# Redesigning a minibinder against a DUF1330 domain-containing protein

The target is a DUF1330 domain-containing protein from Pseudomonadota.

Target sequence: MWIRSAFWTGNIKAGQEAAFRQGIDIEMIPGLQRLAGVRGAKALWPHRYEDKAPEHACIVLVEFDSVEAIEHMLASPERAALRKQALRLIEMFDGALTHIDCEVG

Starting binder: SRKLTQEEQEERLFERLREELGAAPEELPALRVFVKTVFVTGEANEIIKEGEEPTDEAVRIAAKSYKRWLKNLF

The predicted pose of the binder on its target:
């Protein structure tokens, strides 16, 4: 199993916290779950940071059977609607957005 | 010294990328997040010398990286 993680490192803009969370939980996660090759998707909302961990506002995890499935999803035209939703979330966000693809040990 | 701060380098890279890409106003928030991303990850240090303005080559490399980053959102 493989997990593609998206790390929203920084802060949600003041007054937009509820809208950002709703955009992730209600729109993005279900949209990701519907993509071909996606075995699951979930959002992690950090509660506590220890050891001076980077302050992620949100972490999104998407599960796949293989790295090839990740590459196929990234090339998929079905993802275009999710990109539009991602751009709306970016407007509510002040920080960096990075991705890591990992094999589950 | 006459060295640019990291914040100044971020703003200069943003301005140069906006011009290079011909970015529409609607794209500017994504471009801002991208610029923050490359400085947080250290990718900017590979193409821009500390304290210096971005060169034309650095801007072209960053523009290609931006297009890939934008295409691969999620």
């Amino acid at each position: 199993m493989w997990i593609r993680s998206a790390f929203w490192t920084g802060n949600i803009k003041a007054g937009q916290e509820a809208a950002f969370r709703q955009g992730i939980d209600i729109e993005m996660i279900p949209g990701l779950q519907r993509l071909a090759g996606v075995r699951g998707a979930k959002a992690l909302w950090p509660h506590r940071y220890e050891d001076k961990a980077p302050e992620h506002a949100c972490i999104v995890l998407v599960e796949f059977d293989s790295v090839e499935a990740i590459e196929h999803m990234l090339a998929s035209p079905e993802r275009a609607a999710l990109r539009k939703q991602a751009l709306r979330l970016i407007e509510m966000f002040d920080g960096a957005l990075t991705h890591i693809d990992c094999e589950v040990g | 010294s006459r060295k640019l701060t990291q914040e100044e380098q971020e703003e200069r890279l943003f301005e140069r990328l906006r011009e290079e890409l011909g970015a529409a106003p609607e794209e500017l928030p994504a471009l801002r997040v991208f610029v923050k991303t490359v400085f947080v990850t250290g990718e900017a240090n590979e193409i821009i010398k500390e304290g210096e303005e971005p060169t034309d080559e650095a801007v072209r490399i960053a523009a290609k990286s931006y297009k890939r980053w934008l295409k691969n959102l999620f």

All structures and outcomes here are computed predictions rather than measurements, so real binding may differ.

## Step 1: P29R and T37L

Here's what P29R and T37L do to the starting binder, our first template: they sharply lower predicted affinity. Binder Pro29 originally rests against target Glu91, while binder Thr37 touches target Ala96 and hydrogen-bonds to the Leu97 backbone. The variant cannot be placed reliably. Leucine lacks the hydroxyl for that bond, but either replacement could be responsible.

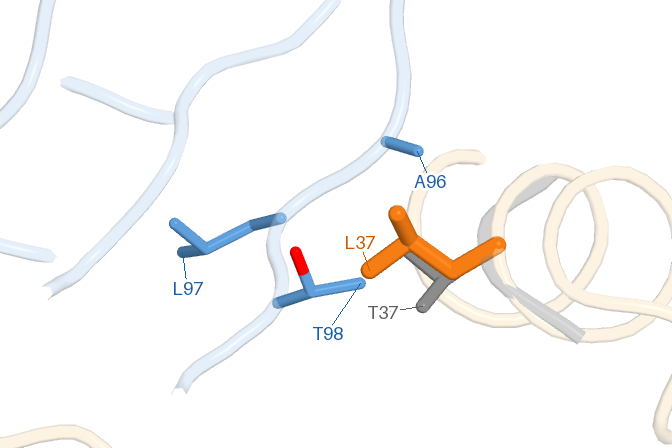
T37L overlaid on the template's pose near target Ala96, Leu97 and Thr98, with the old side chain gray, the new one orange and target residues blue. Only one of the repeated predictions is pictured each time, with dashes for its possible hydrogen bonds; the text follows the consensus of the predictions, so the two can differ.

## Step 2: E26L, P29I, V40L and L70G

Under E26L, P29I, V40L and L70G, computed affinity goes far down. In the template, Pro29 and Val40 meet target Glu91 and Ala96 respectively, while Glu26 and Leu70 only graze the target. No dependable complex emerges. Glycine may destabilize the binder's fourth helix, though its effect isn't isolated.

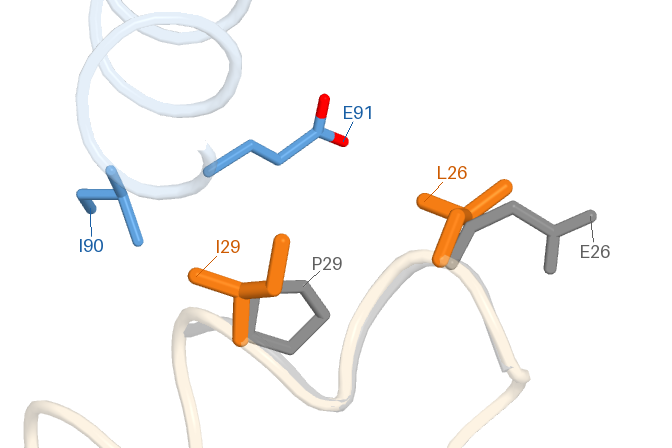
P29I and E26L overlaid on the template's pose, beside target Ile90 and Glu91.

## Step 3: L70Q and F74E

The binder bearing L70Q and F74E is predicted to stick much worse than the template. Binder Leu70 is peripheral, but Phe74 nestles among target Ala6, Trp8, Met28, Leu32, Val60 and Ala86. The variant's position is uncertain, plausibly because charged glutamate is a poor occupant for such a greasy pocket.

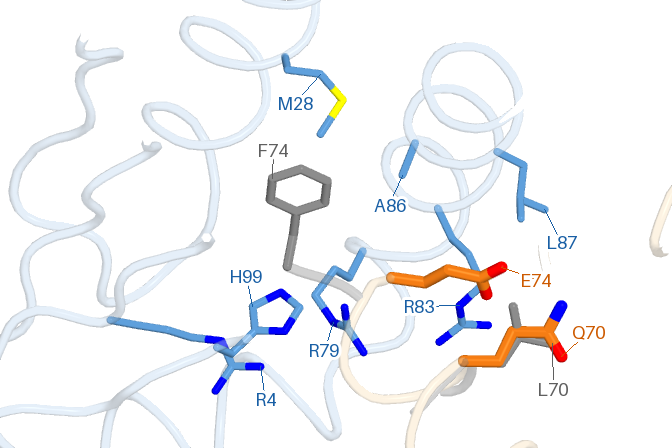
F74E and L70Q overlaid on the template's pose, near target Met28, Arg83, Ala86 and Leu87.

## Step 4: V40Y

Our calculations indicate that V40Y favors complex formation. Binder Val40 touches only target Ala96, whereas tyrosine also reaches Thr9, so the longer side chain probably helps by covering more of the target's sheet. Elsewhere, binder Lys36 gains a salt bridge to target Asp94, and binder Phe74 loses contact with target Val60. This variant becomes the template.

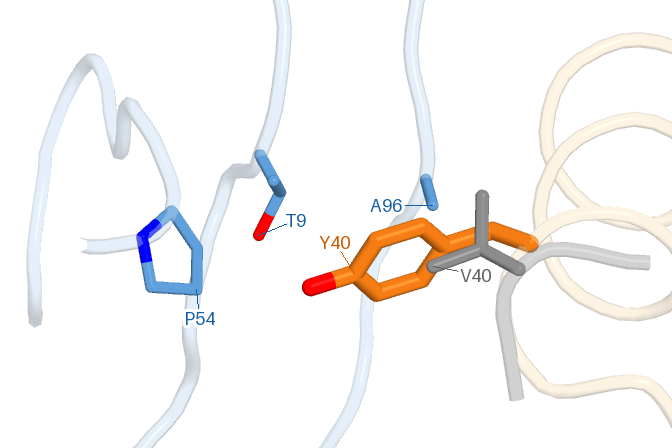
V40Y with target Thr9, Pro54 and Ala96.

## Step 5: K71T and L73I

For the K71T and L73I variant, predicted binding persists about unchanged, and the template stays. Binder residue 71 bonds to target Arg79 through its backbone, which threonine does too. Binder Ile73 gives up leucine's packing against target Ile90 and Leu97, and its backbone bond moves from target Arg79 to His99. The contacts don't explain why the lost packing costs so little.

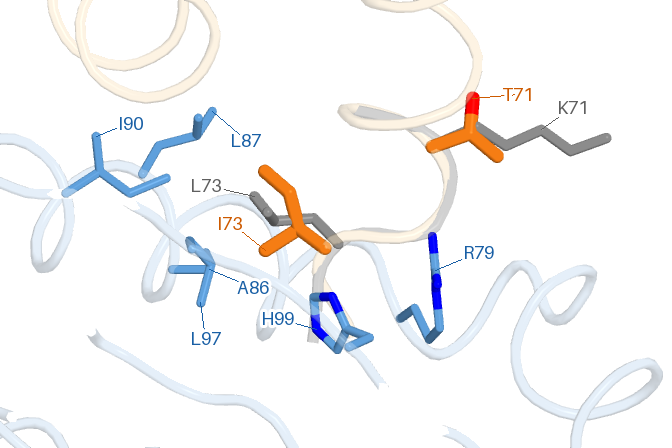
L73I and K71T with target Arg79, Ile90, Leu97 and His99.

## Step 6: Y40L and L73Q

Together, Y40L and L73Q greatly lower modelled affinity. Binder Leu40 still covers target Thr9 and Ala96. Binder Gln73 keeps target Leu97 but loses Ile90, and the backbone of neighboring Phe74 switches from target His99 to Arg79. A polar amide on a hydrophobic patch looks like the likelier problem.

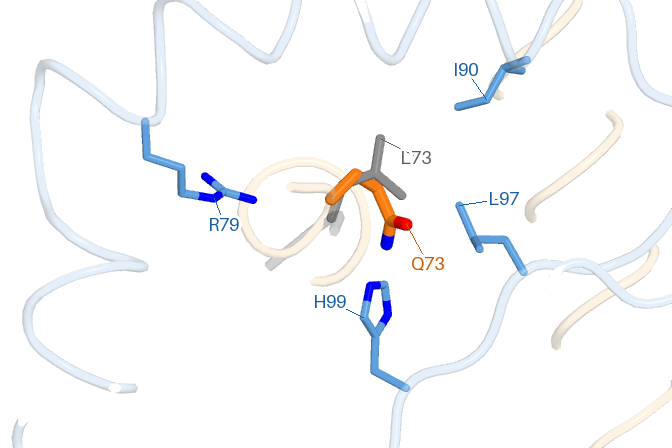
L73Q with target Arg79, Ile90, Leu97 and His99.

## Step 7: Y40T, W69F, L73F and F74N

Under Y40T, W69F, L73F and F74N, expected affinity drops steeply. Binder Thr40 falls short of target Thr9, and binder Phe69 lacks the ring NH that tryptophan offers the target's Leu97 backbone. Binder Asn74 loses the packing against target Met28, Arg79 and Ala86. These losses apparently outweigh a new contact between binder Phe73 and target Leu87.

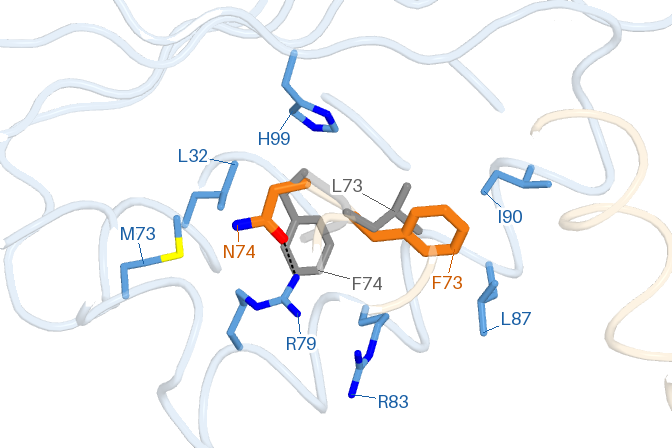
F74N and L73F with target Leu32, Arg79, Leu87, Ile90 and His99.

## Step 8: V33I and L73F

With V33I and L73F, the binder is expected to hold on far more weakly than the template. Binder Ile33 retains target Ile90 but loses Phe93 and Ala96. Binder Phe73 adds contact with target Arg83, yet binder Trp69 stops packing against target Leu97. Both replacements add bulk, which may push neighboring contacts apart.

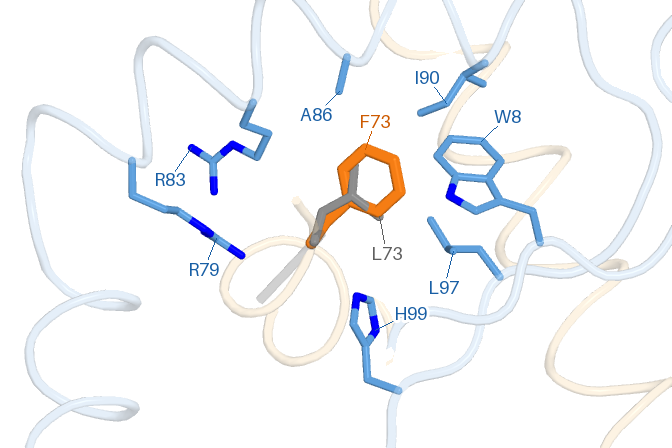
L73F with target Arg79, Arg83, Ile90 and Leu97.

## Step 9: K36A and T37L

The calculations suggest that K36A and T37L strongly disfavor the complex, leaving no trustworthy binding mode. Alanine cannot reproduce binder Lys36's salt bridge to target Asp94, nor leucine the bond from binder Thr37 to the target's Leu97 backbone. T37L has now accompanied two large losses, though never on its own.

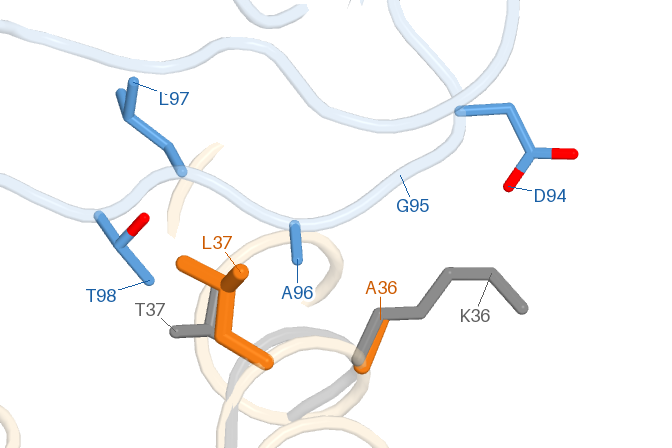
T37L and K36A overlaid on the template's pose, along target Asp94 through Thr98.

## Step 10: V33L

For the V33L variant, predicted binding deteriorates badly. Binder Val33 fits against target Ile90, Phe93 and Ala96, and leucine trades Phe93 for Leu97. Meanwhile, binder Trp69 loses both its packing and its hydrogen bond to that same target Leu97. The likely lesson is that one extra carbon can crowd out a valuable neighbor.

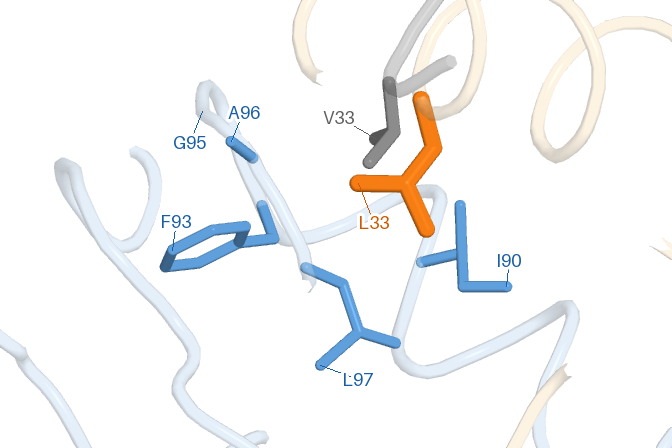
V33L with target Ile90, Phe93, Ala96 and Leu97.

## Step 11: K36Y and Y40L

Here's what K36Y and Y40L do: they lower computed affinity. Binder Tyr36 still lies against target Gly95 but has no positive charge to pair with Asp94. Binder Leu40 preserves the contacts with target Thr9 and Ala96, so suspicion falls mainly on position 36.

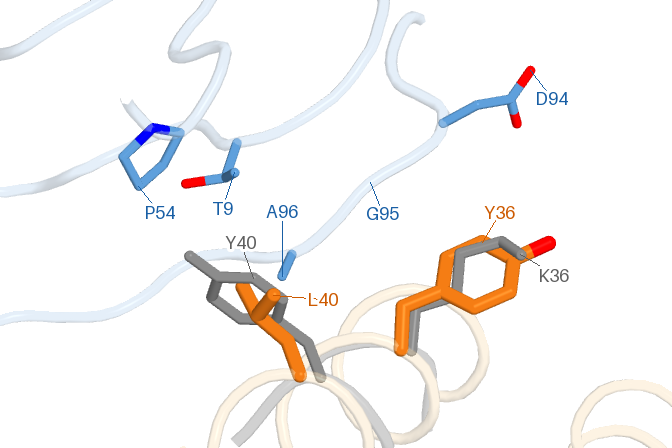
K36Y and Y40L with target Thr9, Asp94, Gly95 and Ala96.

## Step 12: T37S and Y40L

Under T37S and Y40L, predicted affinity holds roughly steady, and the template is kept. Binder Ser37 retains a hydroxyl and the bond to the target's Leu97 backbone, while binder Leu40 reaches target Thr9 and Ala96.

Binder Lys36 loses its salt bridge, perhaps offset by new packing of binder Val33, Lys36 and Phe74 against target Leu97, Ala96 and Val60, respectively. The bridge therefore seems dispensable here, and the tolerance of Leu40 points toward its partner replacements in steps 6 and 11.

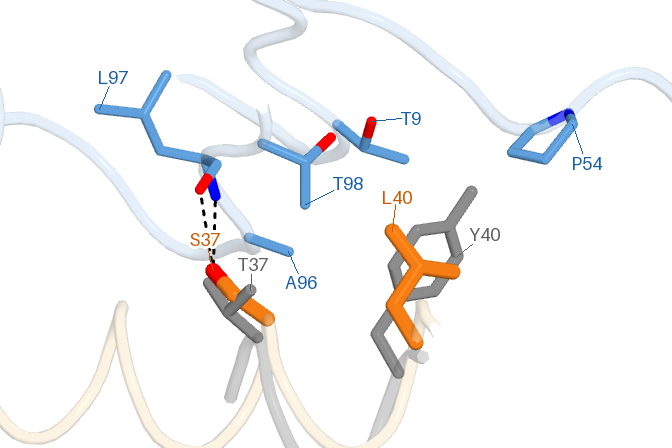
Y40L and T37S with target Thr9, Ala96, Leu97 and Thr98.

## Step 13: P25E, R32E, Y40D and I61L

The binder bearing P25E, R32E, Y40D and I61L sticks far worse than the template in the prediction. Binder positions 25 and 61 make no lasting target contact before or after. Binder Glu32 brings negative charge near target Asp94, and binder Asp40 loses target Thr9. Repulsion and reduced coverage could both contribute.

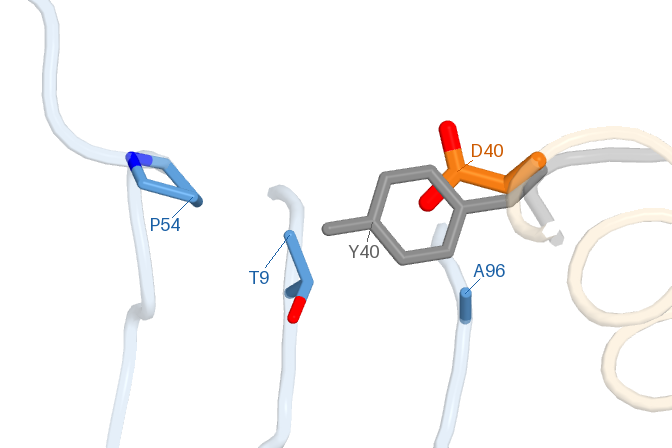
Y40D with target Thr9, Pro54 and Ala96.

## Step 14: V38A, E43L, I47V and N72R

By our calculations, V38A, E43L, I47V and N72R favor complex formation, and all four enter the template. Binder Arg72 keeps asparagine's backbone bond to target Arg4 and its packing against Leu74, and adds a salt bridge to target Glu71. That pairing may outweigh the like charge of nearby Arg4. The other three positions have no steady contact with the target, but could contribute through the binder's fold.

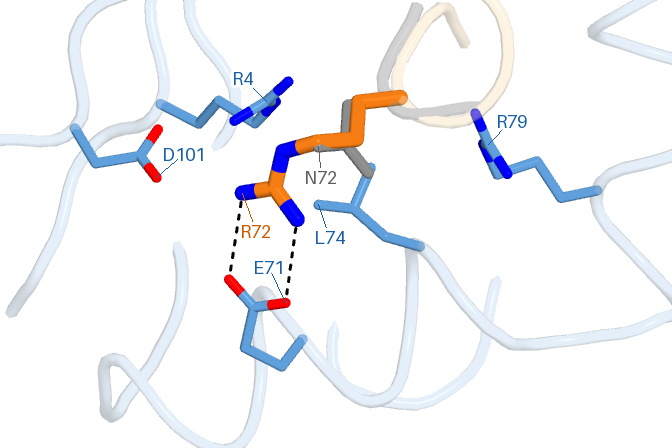
N72R with target Arg4, Glu71 and Leu74.

## Step 15: K49P and A62L

For the K49P and A62L variant, modelled binding improves, making it the template. Neither binder position contacts the target consistently, before or after, although binder Tyr40 now also touches target Thr98. Proline might stiffen its loop and leucine might stabilize the fourth helix, but the contacts don't establish a cause.

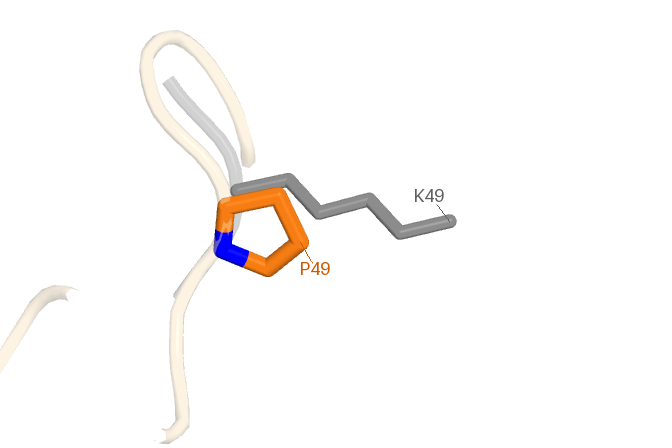
K49P, with no target residue close enough to be drawn.

## Step 16: A30K and R72F

Introducing A30K and R72F lowers predicted affinity severely, and the binder finds no convincing placement. Binder Ala30 just brushes target Leu87 and Ile90, a hydrophobic spot that may not accept a long, charged lysine. Phenylalanine at binder position 72 also cannot form the salt bridge to target Glu71.

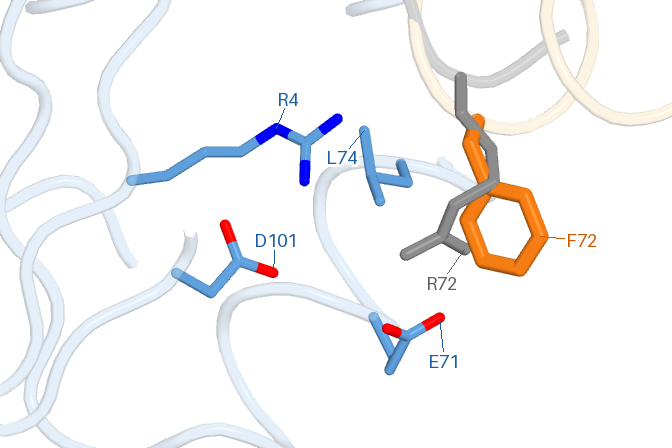
R72F overlaid on the template's pose, near target Arg4, Glu71 and Leu74.

## Step 17: E26R, K36A, L70K and F74S

Under E26R, K36A, L70K and F74S, computed affinity plunges, and the new contacts cannot be trusted. Binder Glu26 and Leu70 offer little contact to lose. However, alanine removes the charge facing target Asp94, and serine is probably too small and polar to replace binder Phe74 against target Trp8, Met28 and Ala86.

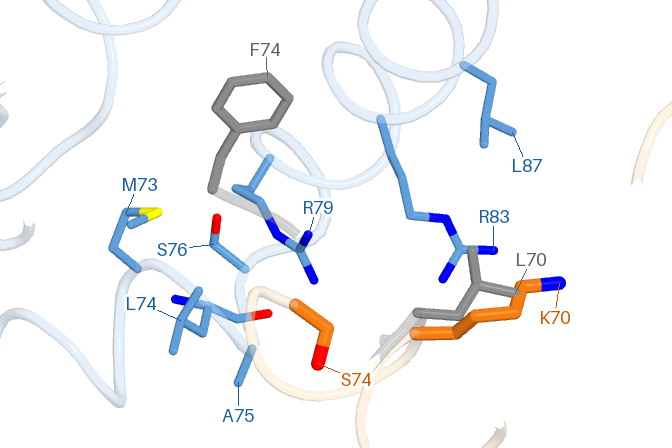
F74S and L70K overlaid on the template's pose, near target Met73, Arg79, Arg83 and Leu87.

## Step 18: V33N and Y40V

The binder carrying V33N and Y40V is predicted to grip much less well than the template. Binder Asn33 gains a hydrogen bond to the target's Gly95 backbone but loses Ala96, while binder Val40 loses target Thr9 and Thr98. Binder Lys36 and Trp69 also stop packing against target Asp94 and Leu97. One new bond seems poor compensation for so much packing.

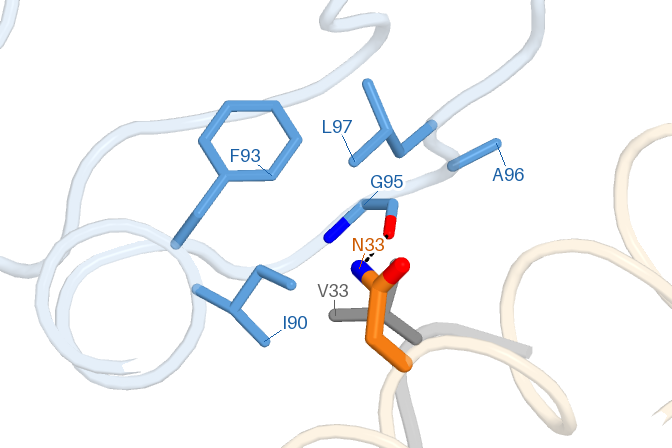
V33N with target Ile90, Gly95, Ala96 and Leu97.

## Step 19: K36Y, T41L, L70D and R72E

Our calculations indicate that K36Y, T41L, L70D and R72E heavily disfavor complex formation, with no reliable arrangement of the two chains. Binder Thr41 and Leu70 only skim the target. The other two replacements remove the positive partners of target Asp94 and Glu71, and binder Glu72 could repel the latter.

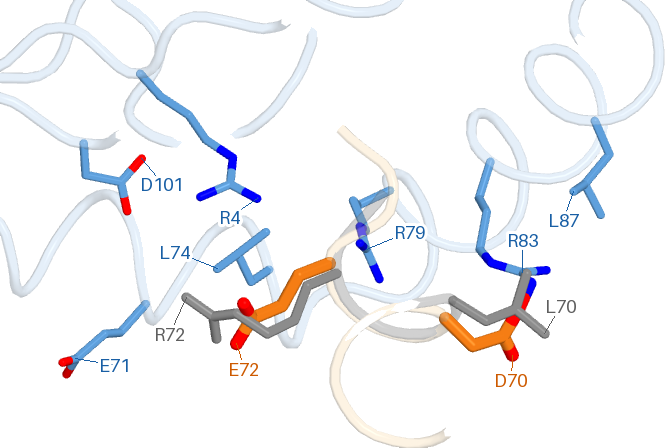
R72E and L70D with target Arg4, Glu71, Leu74, Arg83 and Leu87.

## The resulting design and what the target wants

The best design is the template from step 15. It carries V38A, V40Y, E43L, I47V, K49P, A62L and N72R, and is predicted to bind far better than the start, with a confidently modelled interface.

Final sequence: SRKLTQEEQEERLFERLREELGAAPEELPALRVFVKTAFYTGLANEVIPEGEEPTDEAVRILAKSYKRWLKRLF

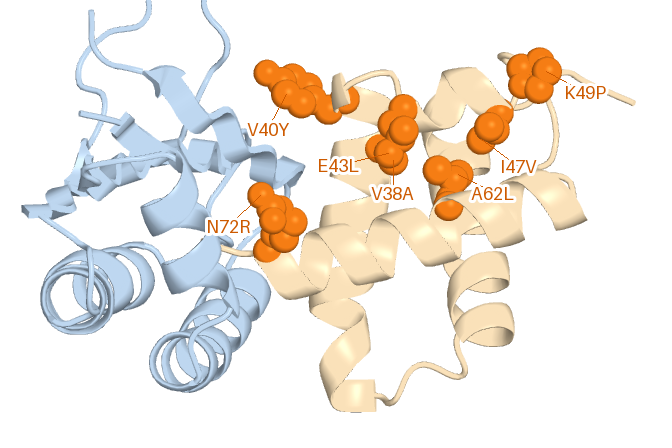
The whole final complex, with the target pale blue, the binder pale orange and side chains that differ from the start as orange spheres.

Along the binder's second helix, the predictions favor a compact valine at 33 and a small hydroxyl side chain at 37, threonine or serine, for the target's Leu97 backbone. Binder position 40 does best reaching target Thr9 with tyrosine, though leucine can be tolerated. Lysine at 36 suits target Asp94, even if that salt bridge is not always needed.

At the binder's C-terminus, they favor Trp69 bonded to target Leu97, Arg72 paired with target Glu71, an aliphatic residue at 73, and Phe74 in the pocket around target Trp8 and Met28. Replacements away from the interface also appear worth exploring.

The clearest thing to avoid is extra bulk at binder position 33. On evidence from combined replacements, the predictions also discourage leucine at 37, short side chains at 40, polar ones at 73 or 74, and negative charge facing target Asp94 or Glu71.